# A minibinder against an Enterobacterales DUF4232 domain-containing protein

The surface that this 78-residue helical minibinder covers on its target, a DUF4232 domain-containing protein from Enterobacterales, is made mostly of loops rich in proline and glycine. All structures and outcomes here come from computation, with no affinity measured.

Target sequence: MLLAFAISTSVRAETLPERSGACLAAQLAVTLDSKNGAFDGMSQNGALLVLRNTGHIACTLTRLPALRLEDAKQQPLTVERRIPRGMHPGPVLLPVAVVPGQEVASRLRWVASDAFDAGNCVTPAFVSLEMKGGTLRIPFDHMMCAAASDTAYFDLGPLGMMK

Starting binder sequence: QEEEEAEREMWVAFYEELYQLYVEKGGGDVSLEEFEELARKKMEEFGMSEEKRDYAEQYIEVIFEQFQVQLALEEAQQ

Predicted complex (target, then binder):
Amino acid sequence: MLLAFAISTSVRAETLPERSGACLAAQLAVTLDSKNGAFDGMSQNGALLVLRNTGHIACTLTRLPALRLEDAKQQPLTVERRIPRGMHPGPVLLPVAVVPGQEVASRLRWVASDAFDAGNCVTPAFVSLEMKGGTLRIPFDHMMCAAASDTAYFDLGPLGMMK
Amino acid sequence: QEEEEAEREMWVAFYEELYQLYVEKGGGDVSLEEFEELARKKMEEFGMSEEKRDYAEQYIEVIFEQFQVQLALEEAQQ
């Protein structure tokens, strides 16, 4: 509630530009950067998901964009972002304003270990993000796993400003 | 479900208490590193499981940004 109150008040010129609309797919570039394995652990892998405003107009993004994993035919795979019990709806997240040339990022993490005996794994070929006006799609070639009784999952935090 | 509701109440209490601690410890003078330490101590106080701690860690920087905005708005309204 406290964060929602801050968002809903426009008494003063605050953090969000008043004229910014939602970012369109056409004005965004998306990359996944593994930093040469810098995010990899023993049973987990990671990559930095980066979105950059390549347009000429400032726009806003939700902090948790709809991310999907797809097979080679671009059909959705059964793999979900992990959310602990009770975290729905979660803390209220303010949209992030992205000026031309600005980047925002979050870490994408997943389990690619075969430490699960007979684990439930999927083999995506793409990561896709649904945006206003289109879908951003990037090749992705990492297996994502969970225990056999669980759905495969990934972790994705909210997008933050790159400094 | 009763268990789901209890978990939701825990998360609400966690973020409310973290904001109060942020304000108590200096508000706008708190660095990100200091805020991370405050958040991690609060996670420990709440007895969070590894899964919950890992999840909350992903939010620390964005929540810090939002707490800074929230405090600035509250101070402007005084």

In the starting model, binder helix 1 lies along target R85 to P91. Helix 3 meets the same long loop and also reaches target R63, R109, G157 and P158. Each variant is built from and compared with the template, meaning the best design so far. Mutations always refer to the binder.

## The middle of helix 3 and the long target loop

In silico, Q58Y should sharply lower affinity for the target. Binder Q58 hydrogen bonds to the backbone of target G157, whereas the variant cannot be placed reliably. An aromatic ring may be too bulky this close to the target backbone.

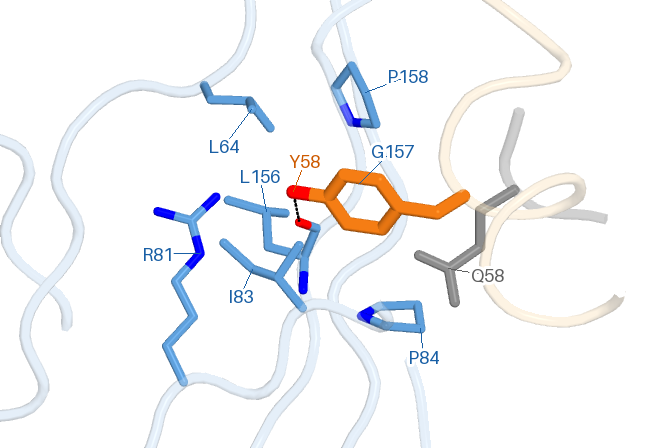
Q58Y, with the old side chain in gray, the new one in orange and target residues, including L156, G157 and P158, in blue. Here and below, any dashes link polar atoms that lie close in one sampled model; a bond that most other predictions lack is treated as absent in the text.

The predicted outcome of W11Y, Q58I and V62I together is a large loss of engagement. In the template, binder W11 rests on target G86 and M87, Q58 bonds to target G157, and V62 sits against target R63 and P158. The variant has no dependable pose, and the loss cannot be assigned to any one mutation.

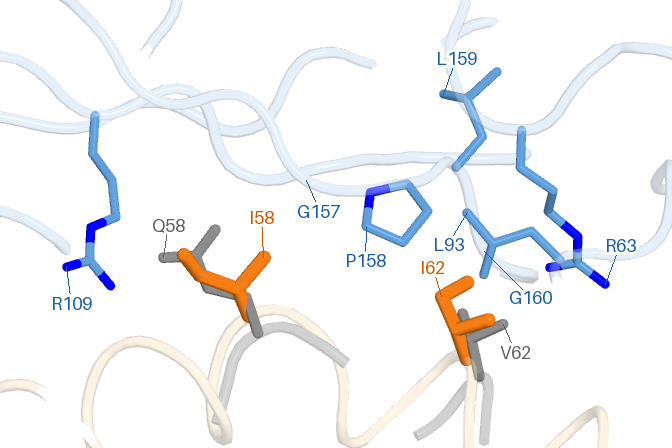
V62I and Q58I near target R63, G157 and P158.

Our model estimates that Y15Q greatly boosts binding. The tyrosine lies against target M87 and P91, while the glutamine touches target V92 and hydrogen bonds to its backbone. A loop can leave backbone groups free for an amide to pair with, which may explain the gain.

The binder also shifts, bringing its E4, R8 and W11 against target H88, P89 and G90, respectively. Binder E7 leaves target R85, and binder D54 loses both a salt bridge to target R109 and an unfavorable approach to target D155. Y15Q is carried forward.

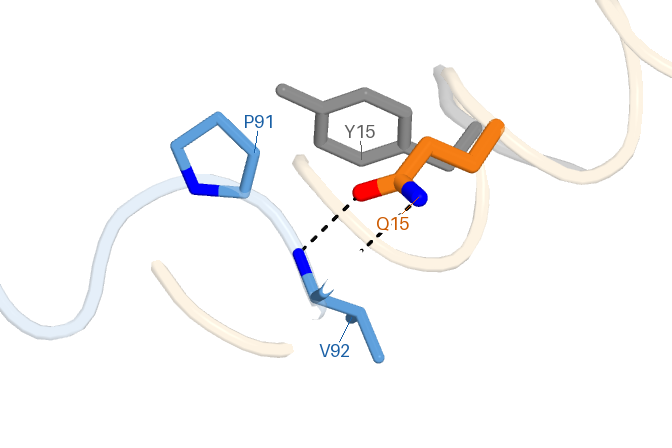
Y15Q beside target P91 and V92, with the old binder laid onto the new pose.

With Q58N, V62W and I63W, the binder is predicted to fall far short of the template. The original residues bond to target G157, sit against target R63 and P158, and graze target P91, respectively. No reliable pose remains. Two tryptophans could overcrowd this face of helix 3, though their effect is not separated from that of shortening Q58.

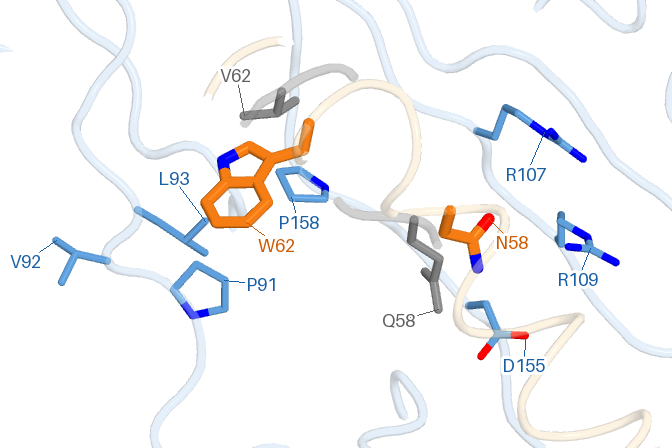
V62W and Q58N with target residues including L93, R109 and P158.

## Helix 1 and the rim of the interface

In silico, E7L, G28E and A76Y together should raise affinity. Binder E7 touches target G86 and P89, while L7 lies across target M87, H88 and P89. Binder Y76 adds a contact with target V11, and position 28 has no lasting contact before or after.

The added nonpolar packing plausibly helps, but no mutation is tested alone. The gain comes despite binder E4 leaving target H88, E51 leaving target P84, and Q58 losing its bond to target G157. All three mutations join the template.

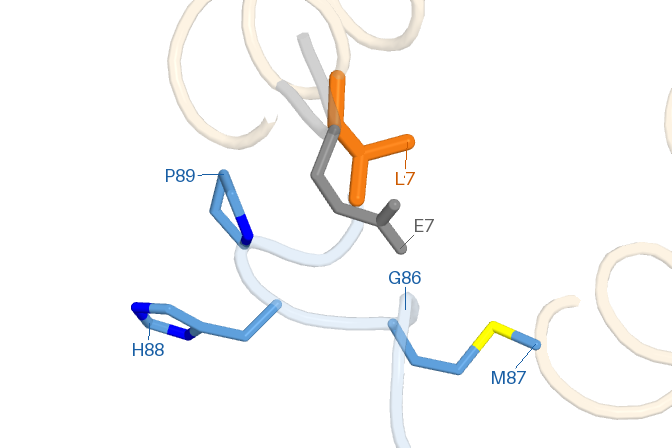
E7L beside target G86, M87, H88 and P89.

The computed outcome of Q15N is essentially no change in engagement, and the template keeps Q15. The shorter asparagine still touches target V92 but loses the backbone hydrogen bond. This suggests that the bond alone does not account for the advantage of glutamine over tyrosine.

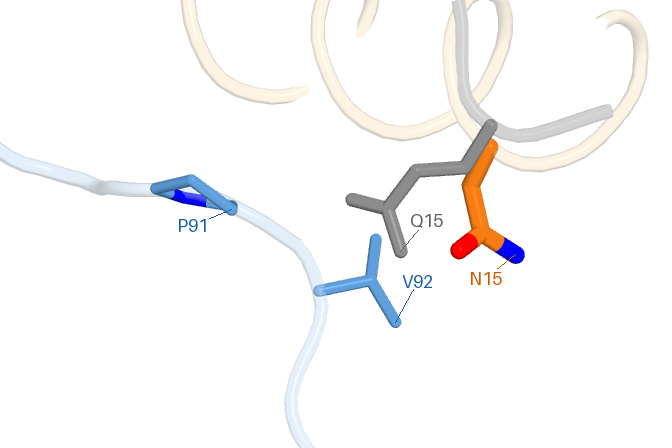
Q15N beside target P91 and V92.

Our model estimates that E4W, W11V and E65Y together greatly diminish binding. In the template, binder E4 touches target P89, while W11 bonds to that proline's backbone and covers target G90 and P91. Binder E65 forms a salt bridge with target R63, lies against target G160 and M161, and bonds to the M161 backbone. The variant has no trustworthy pose. Removing both the indole and the salt bridge is a likely cause, but the share of each mutation is unknown.

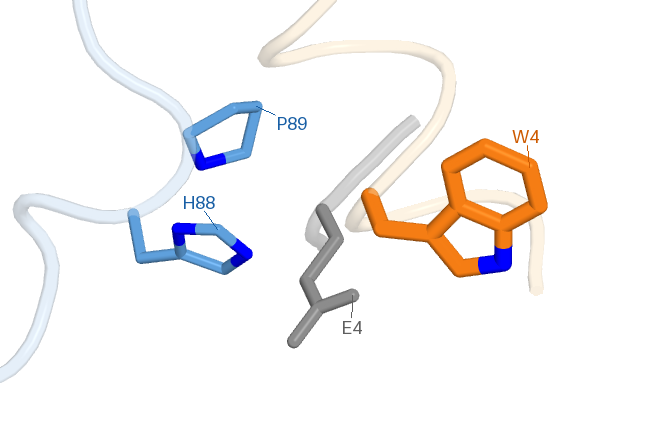
E4W near target H88 and P89, with the variant laid onto the earlier design's pose.

With Q15V, the binder is expected to underperform the template by a wide margin. Valine gives up the contact and bond with target V92 and only brushes target P91. The pose shifts, moving binder L7 from target M87 and H88 to G86. Since asparagine is tolerated and tyrosine fares poorly, this position seems to suit a modestly sized amide.

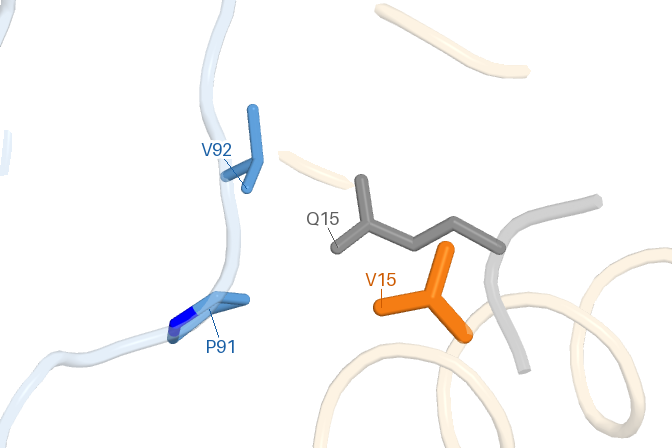
Q15V beside target P91 and V92.

In silico, E75F should lower affinity. Neither side chain makes a lasting target contact, and although binder E51 regains target P84, the contacts do not explain the decline.

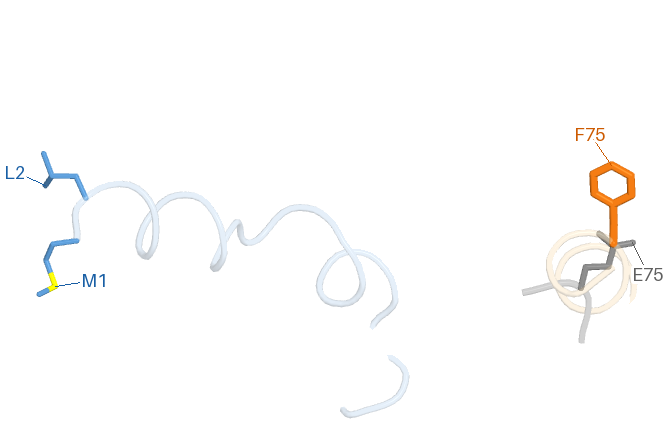
E75F with target M1 and L2.

## Around target P89 and P91, and the end of helix 3

The modelled outcome of I63Y is a large loss of engagement. Binder I63 only grazes target P91, whereas tyrosine presses against it. The pose shifts: binder E4 and L7 leave target P89, and Q15 loses its bond to target V92. The larger ring appears to gain its contact by displacing helix 1.

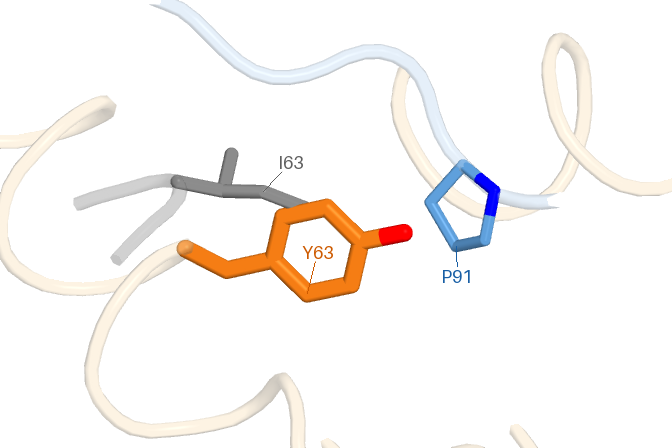
I63Y beside target P91.

Our model estimates that R8M diminishes binding. Both arginine and methionine rest against target P89, so the contacts offer no explanation. The lost positive charge may matter, although no salt bridge to the target is seen here.

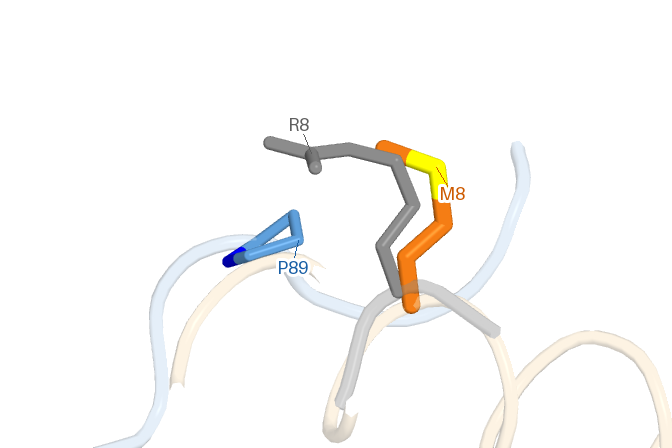
R8M beside target P89.

With E75R, the binder is predicted to perform like the template, which keeps E75. Neither residue holds a contact with the target. This position apparently accepts either charge more readily than the hydrophobic phenylalanine.

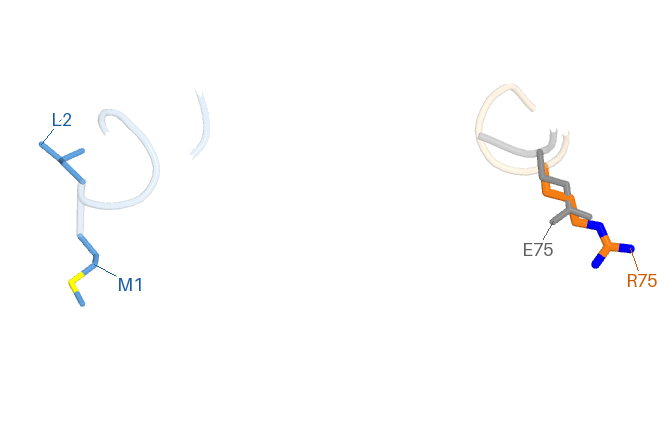
E75R with target M1 and L2.

In silico, I63L should reduce affinity. A faint contact with target P91 gives way to an equally faint one with target V92, which explains little. Taken with I63Y, the result suggests that both shape and size matter here, since leucine has the same bulk as isoleucine but branches differently.

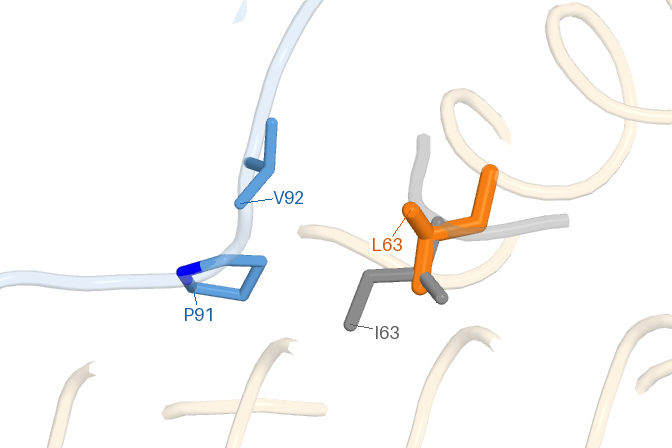
I63L beside target P91 and V92.

## Helix 3 against target L93 and P158

The predicted outcome of Y59M is a steep drop in engagement. Methionine meets the same target residues as tyrosine, P91, L93 and P158, and binder Y55 also reaches P91. The difference may lie in the quality of packing: a flat aromatic ring stacks well against prolines, and a flexible chain is a poor substitute.

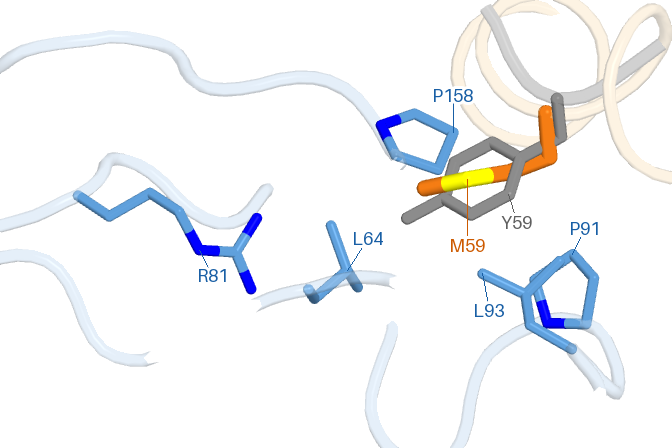
Y59M among target residues including P91, L93 and P158.

Our model estimates that Q66L greatly weakens binding. Binder Q66 hydrogen bonds to the backbone of target V92 and L94 while lying against L93 and L94. Leucine keeps only the L93 contact, and the pose shifts, with binder W11, E51 and Y55 meeting target M87, P84 and I83, respectively. Although the target side chains here are hydrophobic, their backbone seems to need a polar partner.

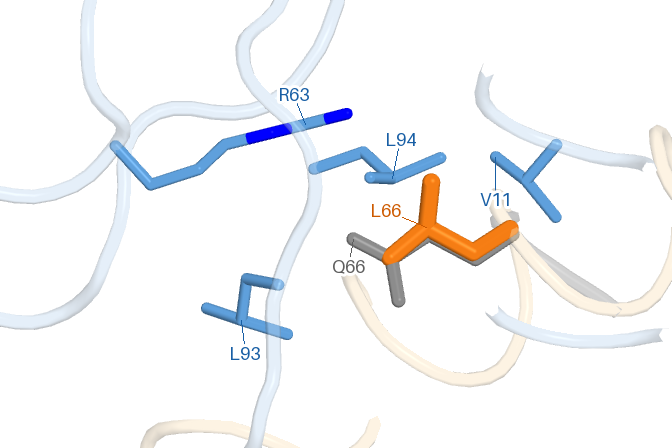
Q66L near target L93 and L94, with the old binder laid onto the new pose.

With Q15Y, E61F and V62Q, the binder is expected to do far worse than the template. Before mutation, binder Q15 bonds to target V92, E61 skims target K163, and V62 sits against target R63 and P158. Afterwards, no convincing pose is found. Restoring Y15 probably contributes, given the earlier comparison at that position, but the other two mutations are not isolated.

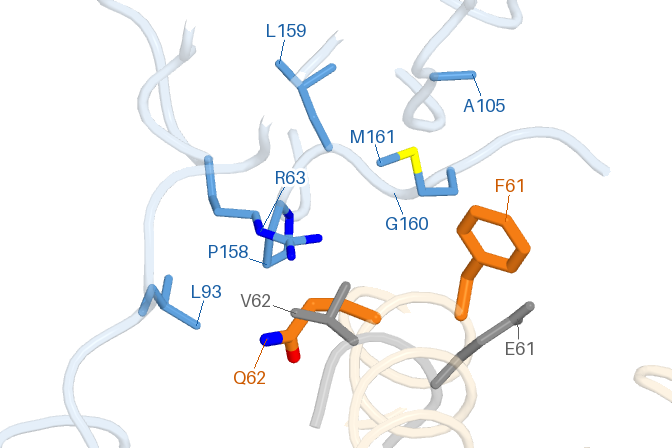
V62Q and E61F with target residues including R63, P158 and M161.

In silico, Y59E should lower affinity substantially. Glutamate keeps the contacts with target P91 and P158 but loses L93. Binder Q15 and Y55 gain contact with target P91, while binder L7 leaves target H88. A charge is probably costly in this nonpolar patch, and, as with methionine, the aromatic face is gone.

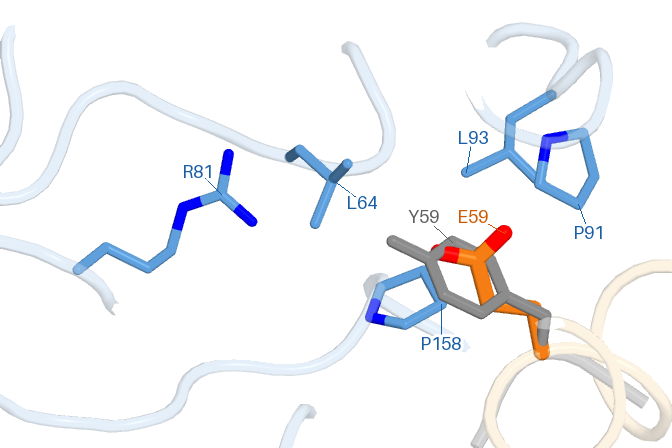
Y59E among target residues including P91, L93 and P158.

## The whole interface

The best design carries E7L, Y15Q, G28E and A76Y. It ranks far above the start in the predictions, and its interface is modelled with confidence.

Final binder sequence: QEEEEALREMWVAFQEELYQLYVEKGGEDVSLEEFEELARKKMEEFGMSEEKRDYAEQYIEVIFEQFQVQLALEEYQQ

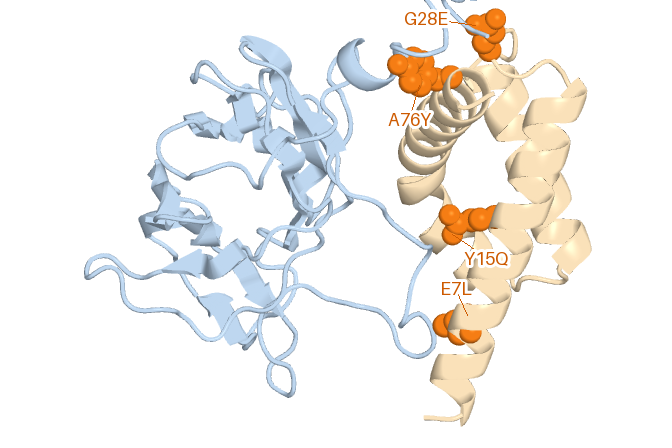
The final complex, with the target in pale blue, the binder in pale orange and the side chains that differ from the start as orange spheres.

The predictions favor a binder that covers the target's prolines and offers polar groups to its loop backbone. Single mutations give the clearest support: an aromatic Y59 against target P91, L93 and P158, Q66 bonding to the backbone of target V92 and L94, and glutamine or asparagine at position 15 beside target V92. They also favor isoleucine at binder position 63 and arginine at position 8, for less evident reasons.

Other preferences rest on combined mutations and are less certain. They include L7 and W11 along target M87 to P91, a compact V62 against target P158, an acidic E65 paired with target R63, and Y76 against target V11.

The predictions disfavor tyrosine at binder positions 15, 58 and 63, valine at 15, leucine at 66, methionine or glutamate at 59, and phenylalanine at 75. Overall, they favor keeping amides opposite the target backbone and avoiding extra bulk in the middle of helix 3.